User: The target is a gamma-glutamylcyclotransferase AIG2-like domain-containing protein, possibly just one domain of it: MGLFVYGTLLDPDVLARRSGQPAPLRRLRWARLRGWRRVAMRGGRWPTLVRQRGGWVDGALIALPAAAFGRIAAYEGPAYRLTRVVAAADGRDTAALTWIAPAAARRAWKG

The starting design is an 86-residue minibinder: MSEDEEFLTSLMFVAFYRLVPDNPEVQELLDEFAQAVKAAGISSLEDALRIMDALRSKFGEKLSDEEFERLKRKAAEAFRRELAQQ

The two are predicted to dock like this:
């Protein structure tokens, strides 16, 4: 199953280091989440997502082994939860996972 | 493996990696655990706990019996918490 990235993990070096996967740049595909909006956590520099009808988030999709999600969890921190989403890539909707800080429903970010 | 099983497997690793120290020896144990999980797949918390039990001897080199059982309880609680948010 793929990971949708939209924040600091878009940097291939960060992604490689935090996922334990080599050379991820060739495997990143441009992708979009519909029905979401990118916001940042207040008091922090890290983005999260909130539901928004008609909104979208541009990012990338990459297939990762299950253990890589655990390695990334340590980097993302305890506020971020692994969440099921549907990502549009290559003209198709694909089941994917992404990191969302659910407390973002209580905090809005000005990006 | 189904999408549900892949998701549960990924959630298990999220819960487990948050409980253990980030060091090379622990990473090696997690790699062995990941290989066992990949071969078995999981569809429930019970499956995840069975895999932990199957690998007890490898974890037992680093942990007492009491420490291992505590880790299992903490992992189960963390996994339930992740599932409840879905």
């Amino acid at each position: 199953m793929g990971l949708f990235v939209y924040g600091t993990l878009l940097d291939p070096d960060v992604l490689a280091r935090r996922s334990g996967q080599p050379a991820p740049l060739r495997r990143l595909r441009w992708a979009r989440l519909r029905g979401w909006r990118r916001v940042a956590m207040r008091g922090g520099r890290w983005p999260t997502l909130v539901r928004q009808r008609g909104g979208w988030v541009d990012g990338a999709l990459i297939a990762l082994p299950a253990a890589a999600f655990g390695r990334i969890a340590a980097y993302e921190g305890p506020a971020y939860r692994l969440t099921r989403v549907v990502a549009a890539a290559d003209g198709r909707d694909t089941a994917a996972l992404t990191w969302i800080a659910p407390a973002a429903a209580r905090r809005a970010w000005k990006g | 493996m189904s999408e549900d099983e892949e998701f549960l497997t990924s959630l298990m690793f999220v819960a487990f990696y948050r409980l253990v120290p980030d060091n090379p020896e622990v990473q090696e144990l997690l790699d062995e655990f990941a290989q066992a999980v990949k071969a078995a797949g999981i569809s429930s918390l019970e499956d995840a706990l069975r895999i932990m039990d199957a690998l007890r001897s490898k974890f037992g080199e680093k942990l007492s019996d009491e420490e291992f059982e505590r880790l299992k309880r903490k992992a189960a609680e963390a996994f339930r918490r992740e599932l409840a948010q879905q």

Where do they meet?

Reply: Every structure and outcome here is computed rather than measured, with each effect drawn from a prediction of the interface. Binder helix 1 lies against the target helix spanning Ala66 to Ala74 and a hydrophobic patch of target Phe69, Leu97 and Trp99. Target Arg71, Arg81 and Arg84 put positive charge around the rim, which binder helices 2 and 4 also reach.

User: True or false: relative to the starting design, E3A with D31N would favor binding.

Reply: False; the pair is predicted to disfavor binding strongly. Binder Glu3, in helix 1, rests against target Met1, and Asp31, in helix 2, forms a salt bridge with target Arg71. The swaps shorten one side chain and neutralize the other. Either could matter, but the variant has no reliable placement on the target.

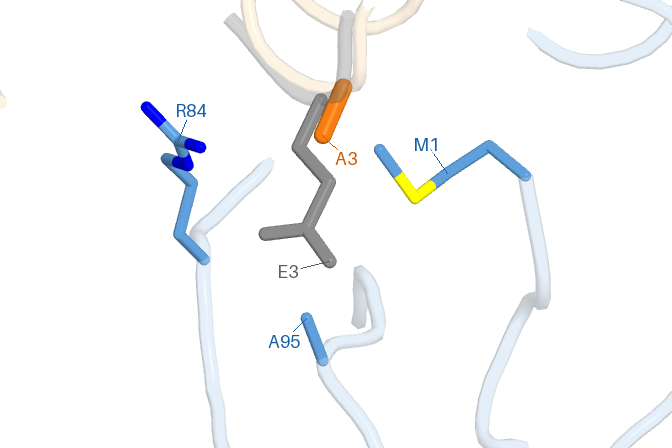
E3A near target Met1, Arg84 and Ala95, with the old side chain gray, the new one orange and target residues blue. Dashes in these pictures mark polar contacts in a single prediction; only those that persist from model to model count as bonds in the text.

User: Does the E82F variant bind less well than the starting design?

Reply: Yes, far less well in the prediction. Binder Glu82, in helix 4, only grazes target Arg81. Phenylalanine may forfeit a favorable charge attraction, but so faint a contact hardly explains the drop, and the variant's position is uncertain.

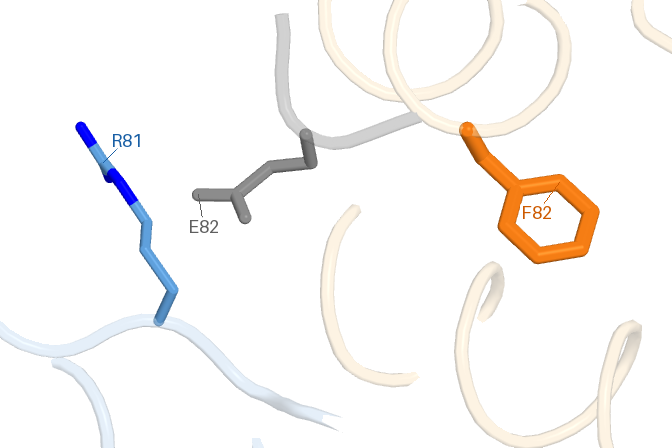
E82F beside target Arg81, overlaid on the earlier design's pose.

User: Say what L11Y with F13S does to the interaction.

Reply: It greatly loosens the modelled interaction, leaving no dependable pose. In binder helix 1, Leu11 brushes target Leu82, while Phe13 covers target Ala66 and Ala67. Serine may give up that nonpolar cover, or tyrosine may crowd its surroundings.

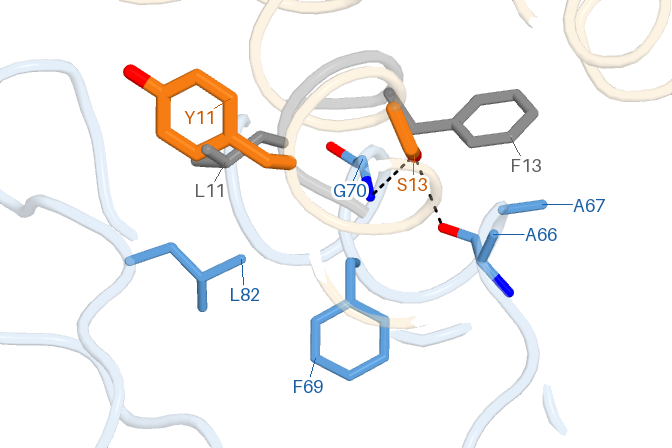
F13S and L11Y with target Ala66, Ala67, Phe69, Gly70 and Leu82.

User: Is the V14Y, Y17F variant worth synthesizing if my goal is tighter binding?

Reply: No, it is predicted to bind far worse. Binder Val14 nestles among target Phe69, Ala73 and Trp99, and binder Tyr17 lies over target Gly70 and Arg71. Tyrosine may be too bulky for valine's niche, though the hydroxyl lost at 17 could also count. The new contacts cannot be trusted.

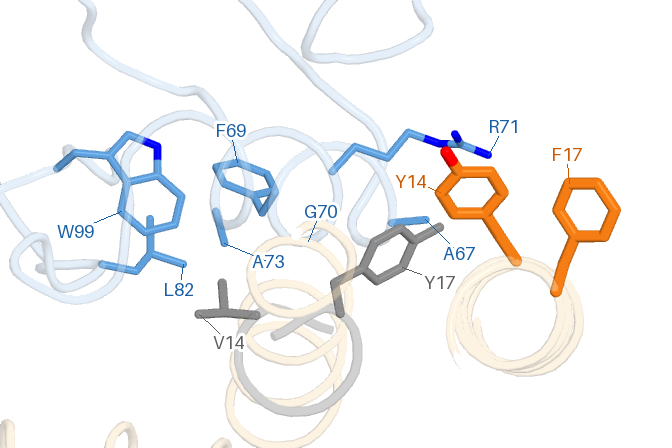
V14Y and Y17F on the earlier pose, with target Phe69, Gly70, Arg71, Ala73 and Trp99.

User: With R18P and E82V, does the binder become less sticky toward the target?

Reply: Yes, it is computed to be much less sticky, with no clear docking position. Binder Arg18 touches target Ala73 and hydrogen-bonds to the backbone of target Gly77 and Tyr80. Proline cannot make those bonds and may distort helix 1, while valine removes a negative charge near target Arg81.

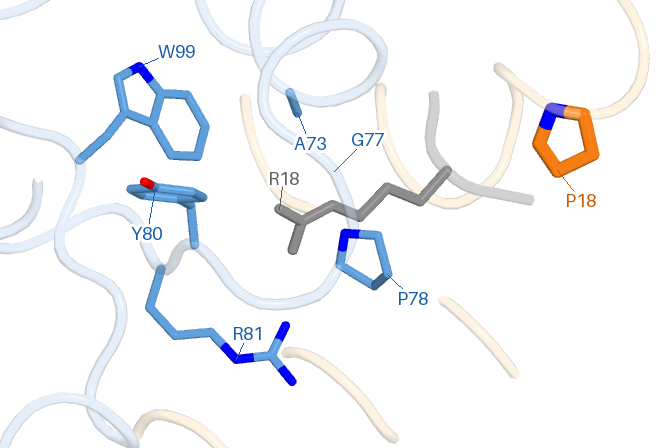
R18P superimposed on the earlier pose, near target Ala73, Gly77, Tyr80 and Arg81.

User: True or false: S10I with K38E would favor binding over the starting design.

Reply: True; the predicted gain is large, and both swaps carry forward into the best design so far. In helix 1, Ser10 meets only target Phe69, whereas Ile10 also reaches target Ala66 and Leu97. In helix 2, Lys38 has no lasting contact, but Glu38 sits against target Ala66 and hydrogen-bonds to its backbone. Isoleucine plausibly suits the greasy patch, and glutamate the start of a helix, where backbone amides are often exposed. Neither can be credited alone.

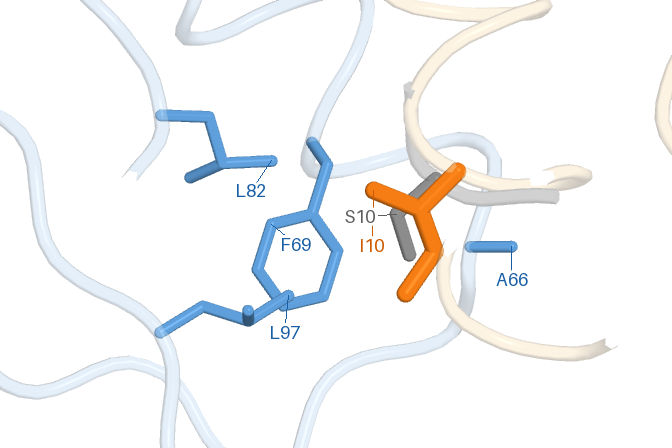
S10I among target Ala66, Phe69, Leu82 and Leu97.

User: Does the P21K, A34E variant bind less well than the best design so far?

Reply: No, it is expected to bind about as well, and neither swap is kept. Binder loop position 21 touches target Ala74 as either proline or lysine. Binder Glu34 retains alanine's contact with target Ala67 and adds a salt bridge to target Arg71, but binder Glu38 loses its hydrogen bond. Gain and loss may cancel.

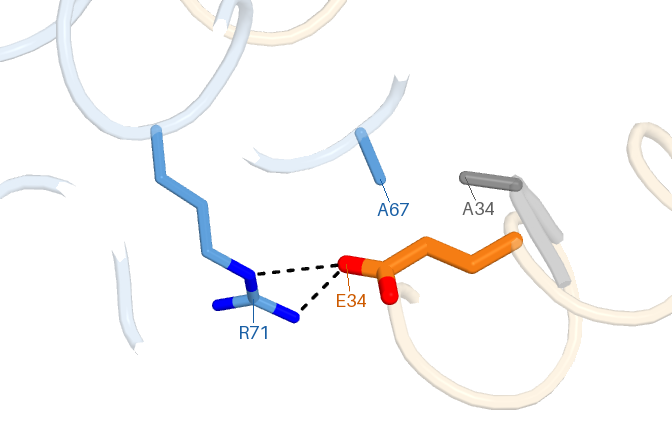
A34E with target Ala67 and Arg71.

User: Say what E6I with P21N does to the interaction.

Reply: It sharply loosens the predicted interaction. Binder Glu6 leans on target Met1 and bonds to its backbone; isoleucine, lacking a polar tip, scarcely reaches it. Binder Asn21 gives up proline's contact with target Ala74. The binder also loses Ala34's packing and Glu38's hydrogen bond, so several unreplaced losses may add up.

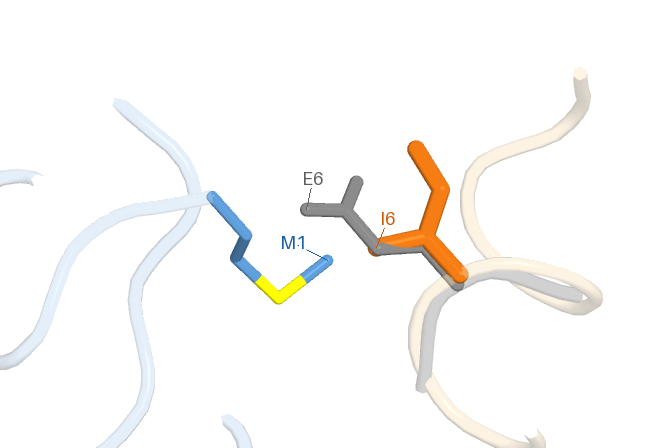
E6I beside target Met1.

User: Is the D4A, Y17R variant worth making for tighter binding?

Reply: No, it is expected to bind worse. Binder Ala4 loses aspartate's salt bridge to target Arg84. Binder Arg17 still touches target Gly70, but trades packing against target Arg71 for a nearby like charge. Both swaps seem ill suited to a positive rim, and the same binder Ala34 and Glu38 interactions vanish, although Ile10 gains target Met1.

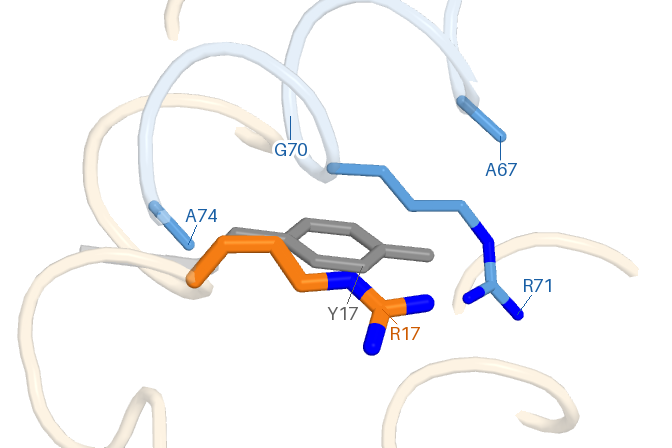
Y17R with target Ala67, Gly70, Arg71 and Ala74.

User: With P21E and E38R, does the binder become less sticky?

Reply: Yes, far less sticky as modelled. Binder Glu21 only skims target Ala74, where proline fits closely, and binder Arg38 loses both of glutamate's interactions with target Ala66. Binder Ala34 also leaves target Ala67. Positive charge may suit the start of that target helix poorly, though the swaps' effects are not separated.

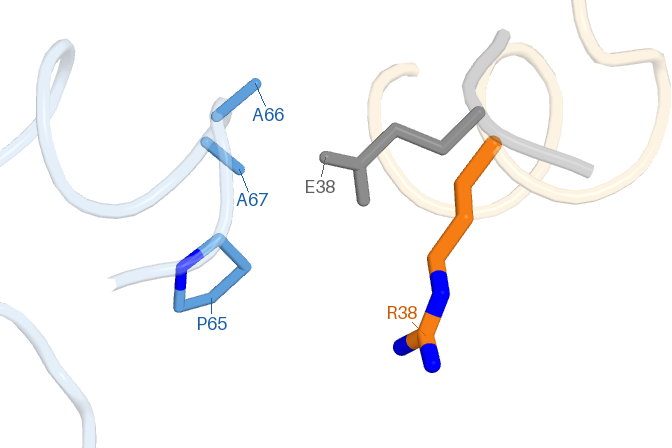
E38R near target Pro65, Ala66 and Ala67.

User: True or false: relative to the best design so far, Y17W with Q85E would favor binding.

Reply: False; it is predicted to disfavor binding. Binder Trp17 keeps tyrosine's contacts and adds target Ala67, while position 85, in helix 4, stays against target Arg81. However, binder Ala34 loses target Ala67 and binder Glu38 its hydrogen bond, so the larger ring may be nudging helix 2 away.

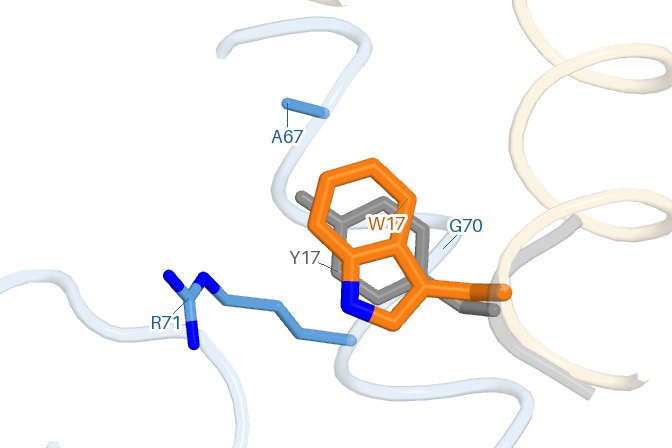
Y17W with target Ala67, Gly70 and Arg71.

User: Does the E3Y variant bind less well than the best design so far?

Reply: Yes, its computed binding is weaker. Binder Glu3 here only grazes target Met1, Arg84 and Ala95. Tyrosine settles against the first two, and binder Ile10 also gains target Met1. Added packing does not explain a decline; perhaps negative charge near the arginine is worth more.

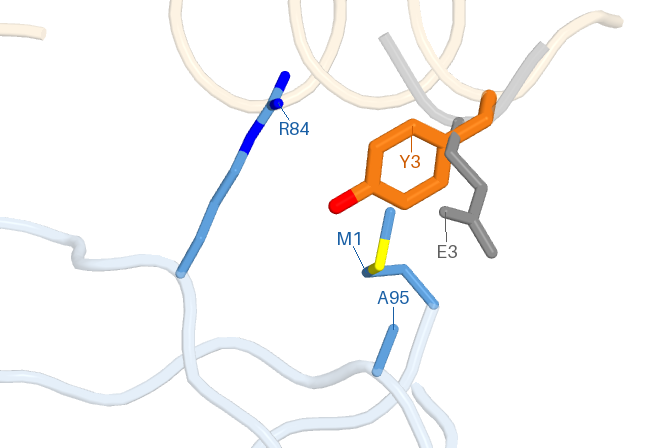
E3Y with target Met1, Arg84 and Ala95.

User: Say what L8K does to the interaction.

Reply: It tightens the predicted interaction, and Lys8 joins the best design so far. Neither leucine nor lysine at this helix 1 position touches the target consistently, so contacts leave the gain unexplained. An effect within the binder itself is possible.

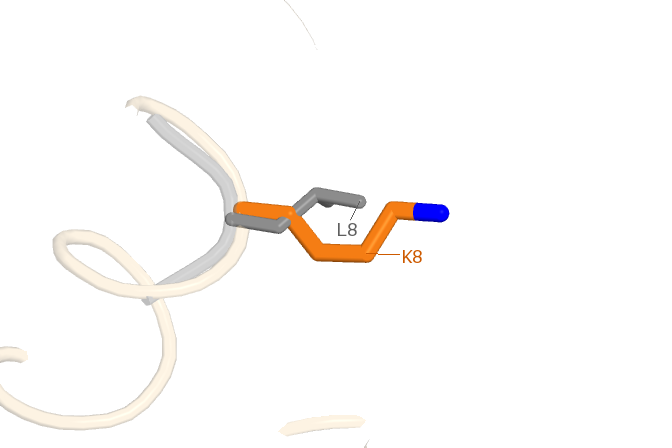
L8K, with no target residue close enough to draw.

User: Is the E6R, F13M variant worth synthesizing for tighter binding?

Reply: Yes, likely so; it is predicted to bind better, and both swaps are kept. Binder Arg6 hydrogen-bonds to the target backbone at Leu64, replacing glutamate's hold on target Met1. Binder Met13 covers target Ala66 as phenylalanine does. Binder Glu3, Tyr17 and Glu38 gain target Met1, Ala67 and Pro65 respectively, while Glu3 loses a salt bridge to target Arg84 and binder Phe7 leaves target Leu82. The flexible side chains may let helix 1 seat better.

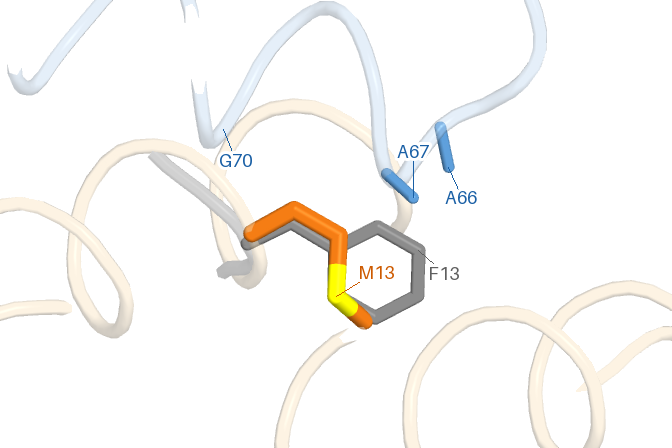
F13M with target Ala66, Ala67 and Gly70.

User: With R18Q and E38P, does the binder become less sticky?

Reply: Yes, much less sticky by prediction. Binder Gln18 still touches target Ala73 but loses arginine's bonds to the target backbone at Ala73, Gly77 and Tyr80, probably lacking the reach and donors. Binder Pro38 gives up glutamate's hold on target Pro65 and Ala66. Either loss could drive the result.

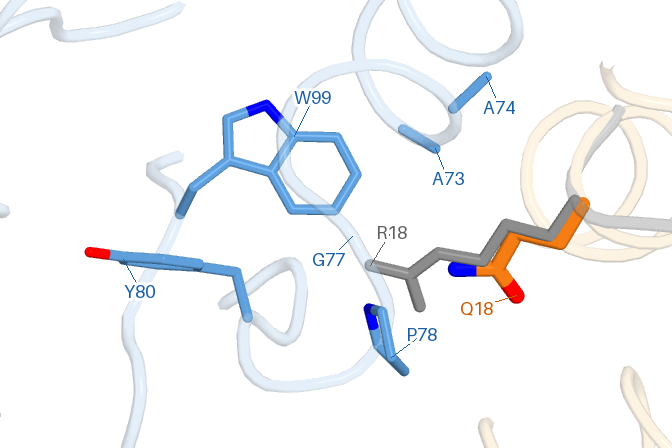
R18Q near target Ala73, Gly77, Tyr80 and Trp99.

User: True or false: I10W with Q85E would favor binding over the best design so far.

Reply: False; modelled binding weakens. Binder Trp10 adds target Ala66 to isoleucine's current contacts, and binder Glu85 turns a hydrogen bond with target Arg81 into a salt bridge. Despite other new packing, binder Arg6 loses its backbone bond, and binder Val14 and Tyr17 lose target Phe69 and Ala67 respectively. Tryptophan's bulk may shift helix 1.

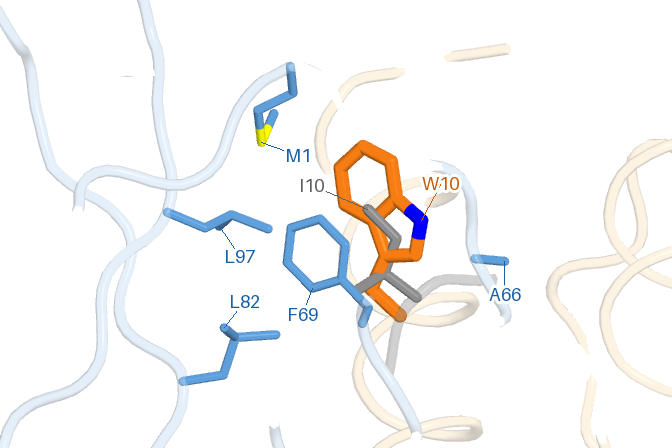
I10W among target Met1, Ala66, Phe69, Leu82 and Leu97.

User: Does the A34T, E38R variant bind less well than the best design so far?

Reply: Yes, it is predicted to bind far less well and cannot be placed with confidence. Binder Ala34 fits against target Ala67, and binder Glu38 holds target Pro65 and Ala66. Branched threonine may fit helix 2 poorly, and arginine again reverses the charge at 38.

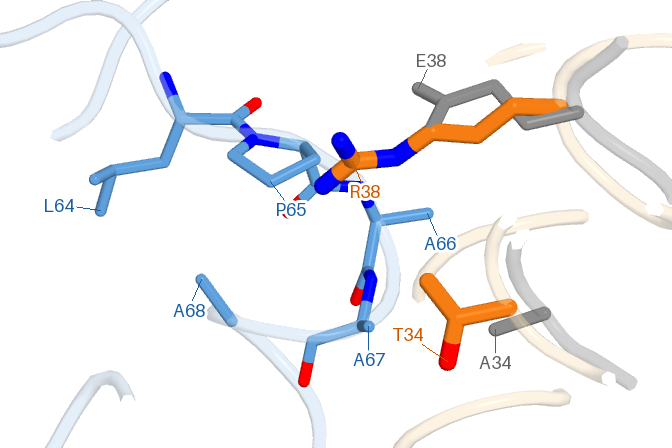
E38R and A34T on the earlier pose, near target Pro65, Ala66 and Ala67.

User: Which design is best overall, and what does this target want?

Reply: The best carries E6R, L8K, S10I, F13M and K38E, with a confidently modelled interface and far better predicted binding than the start: MSEDERFKTILMMVAFYRLVPDNPEVQELLDEFAQAVEAAGISSLEDALRIMDALRSKFGEKLSDEEFERLKRKAAEAFRRELAQQ

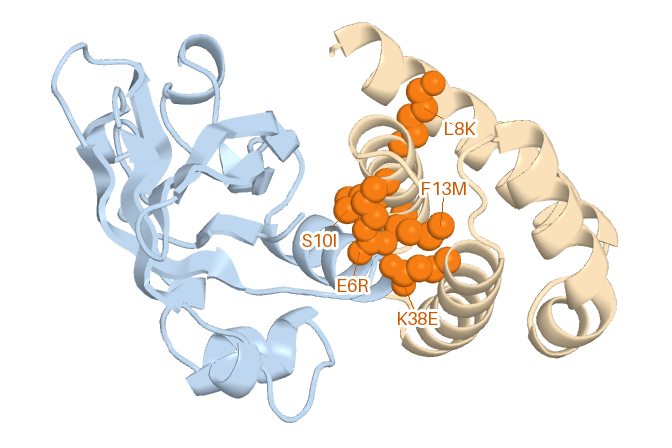
The final complex, with the target pale blue, the binder pale orange and side chains that differ from the start as orange spheres.

The predictions favor a nonpolar face on binder helix 1: Phe7, Ile10 and Val14 over the target's hydrophobic patch, with Met13 and Tyr17 along the target helix. Around it, they favor long polar binder side chains that bond to target backbone, namely Arg6, Arg18 and Glu38. Binder Asp4 and Asp31 pair with target Arg84 and Arg71, binder Gln27 and Gln85 add hydrogen bonds at that rim, and small Ala34 fits against target Ala67. Binder Lys8 is preferred to leucine for unclear reasons.

They disfavor variants with larger rings at binder positions 10, 14 or 17, proline at 18 or 38, arginine at 17 or 38, or acids removed near the target's arginines. Most of those swaps come in pairs, so individual blame is tentative, and extra contacts alone do not ensure tighter predicted binding.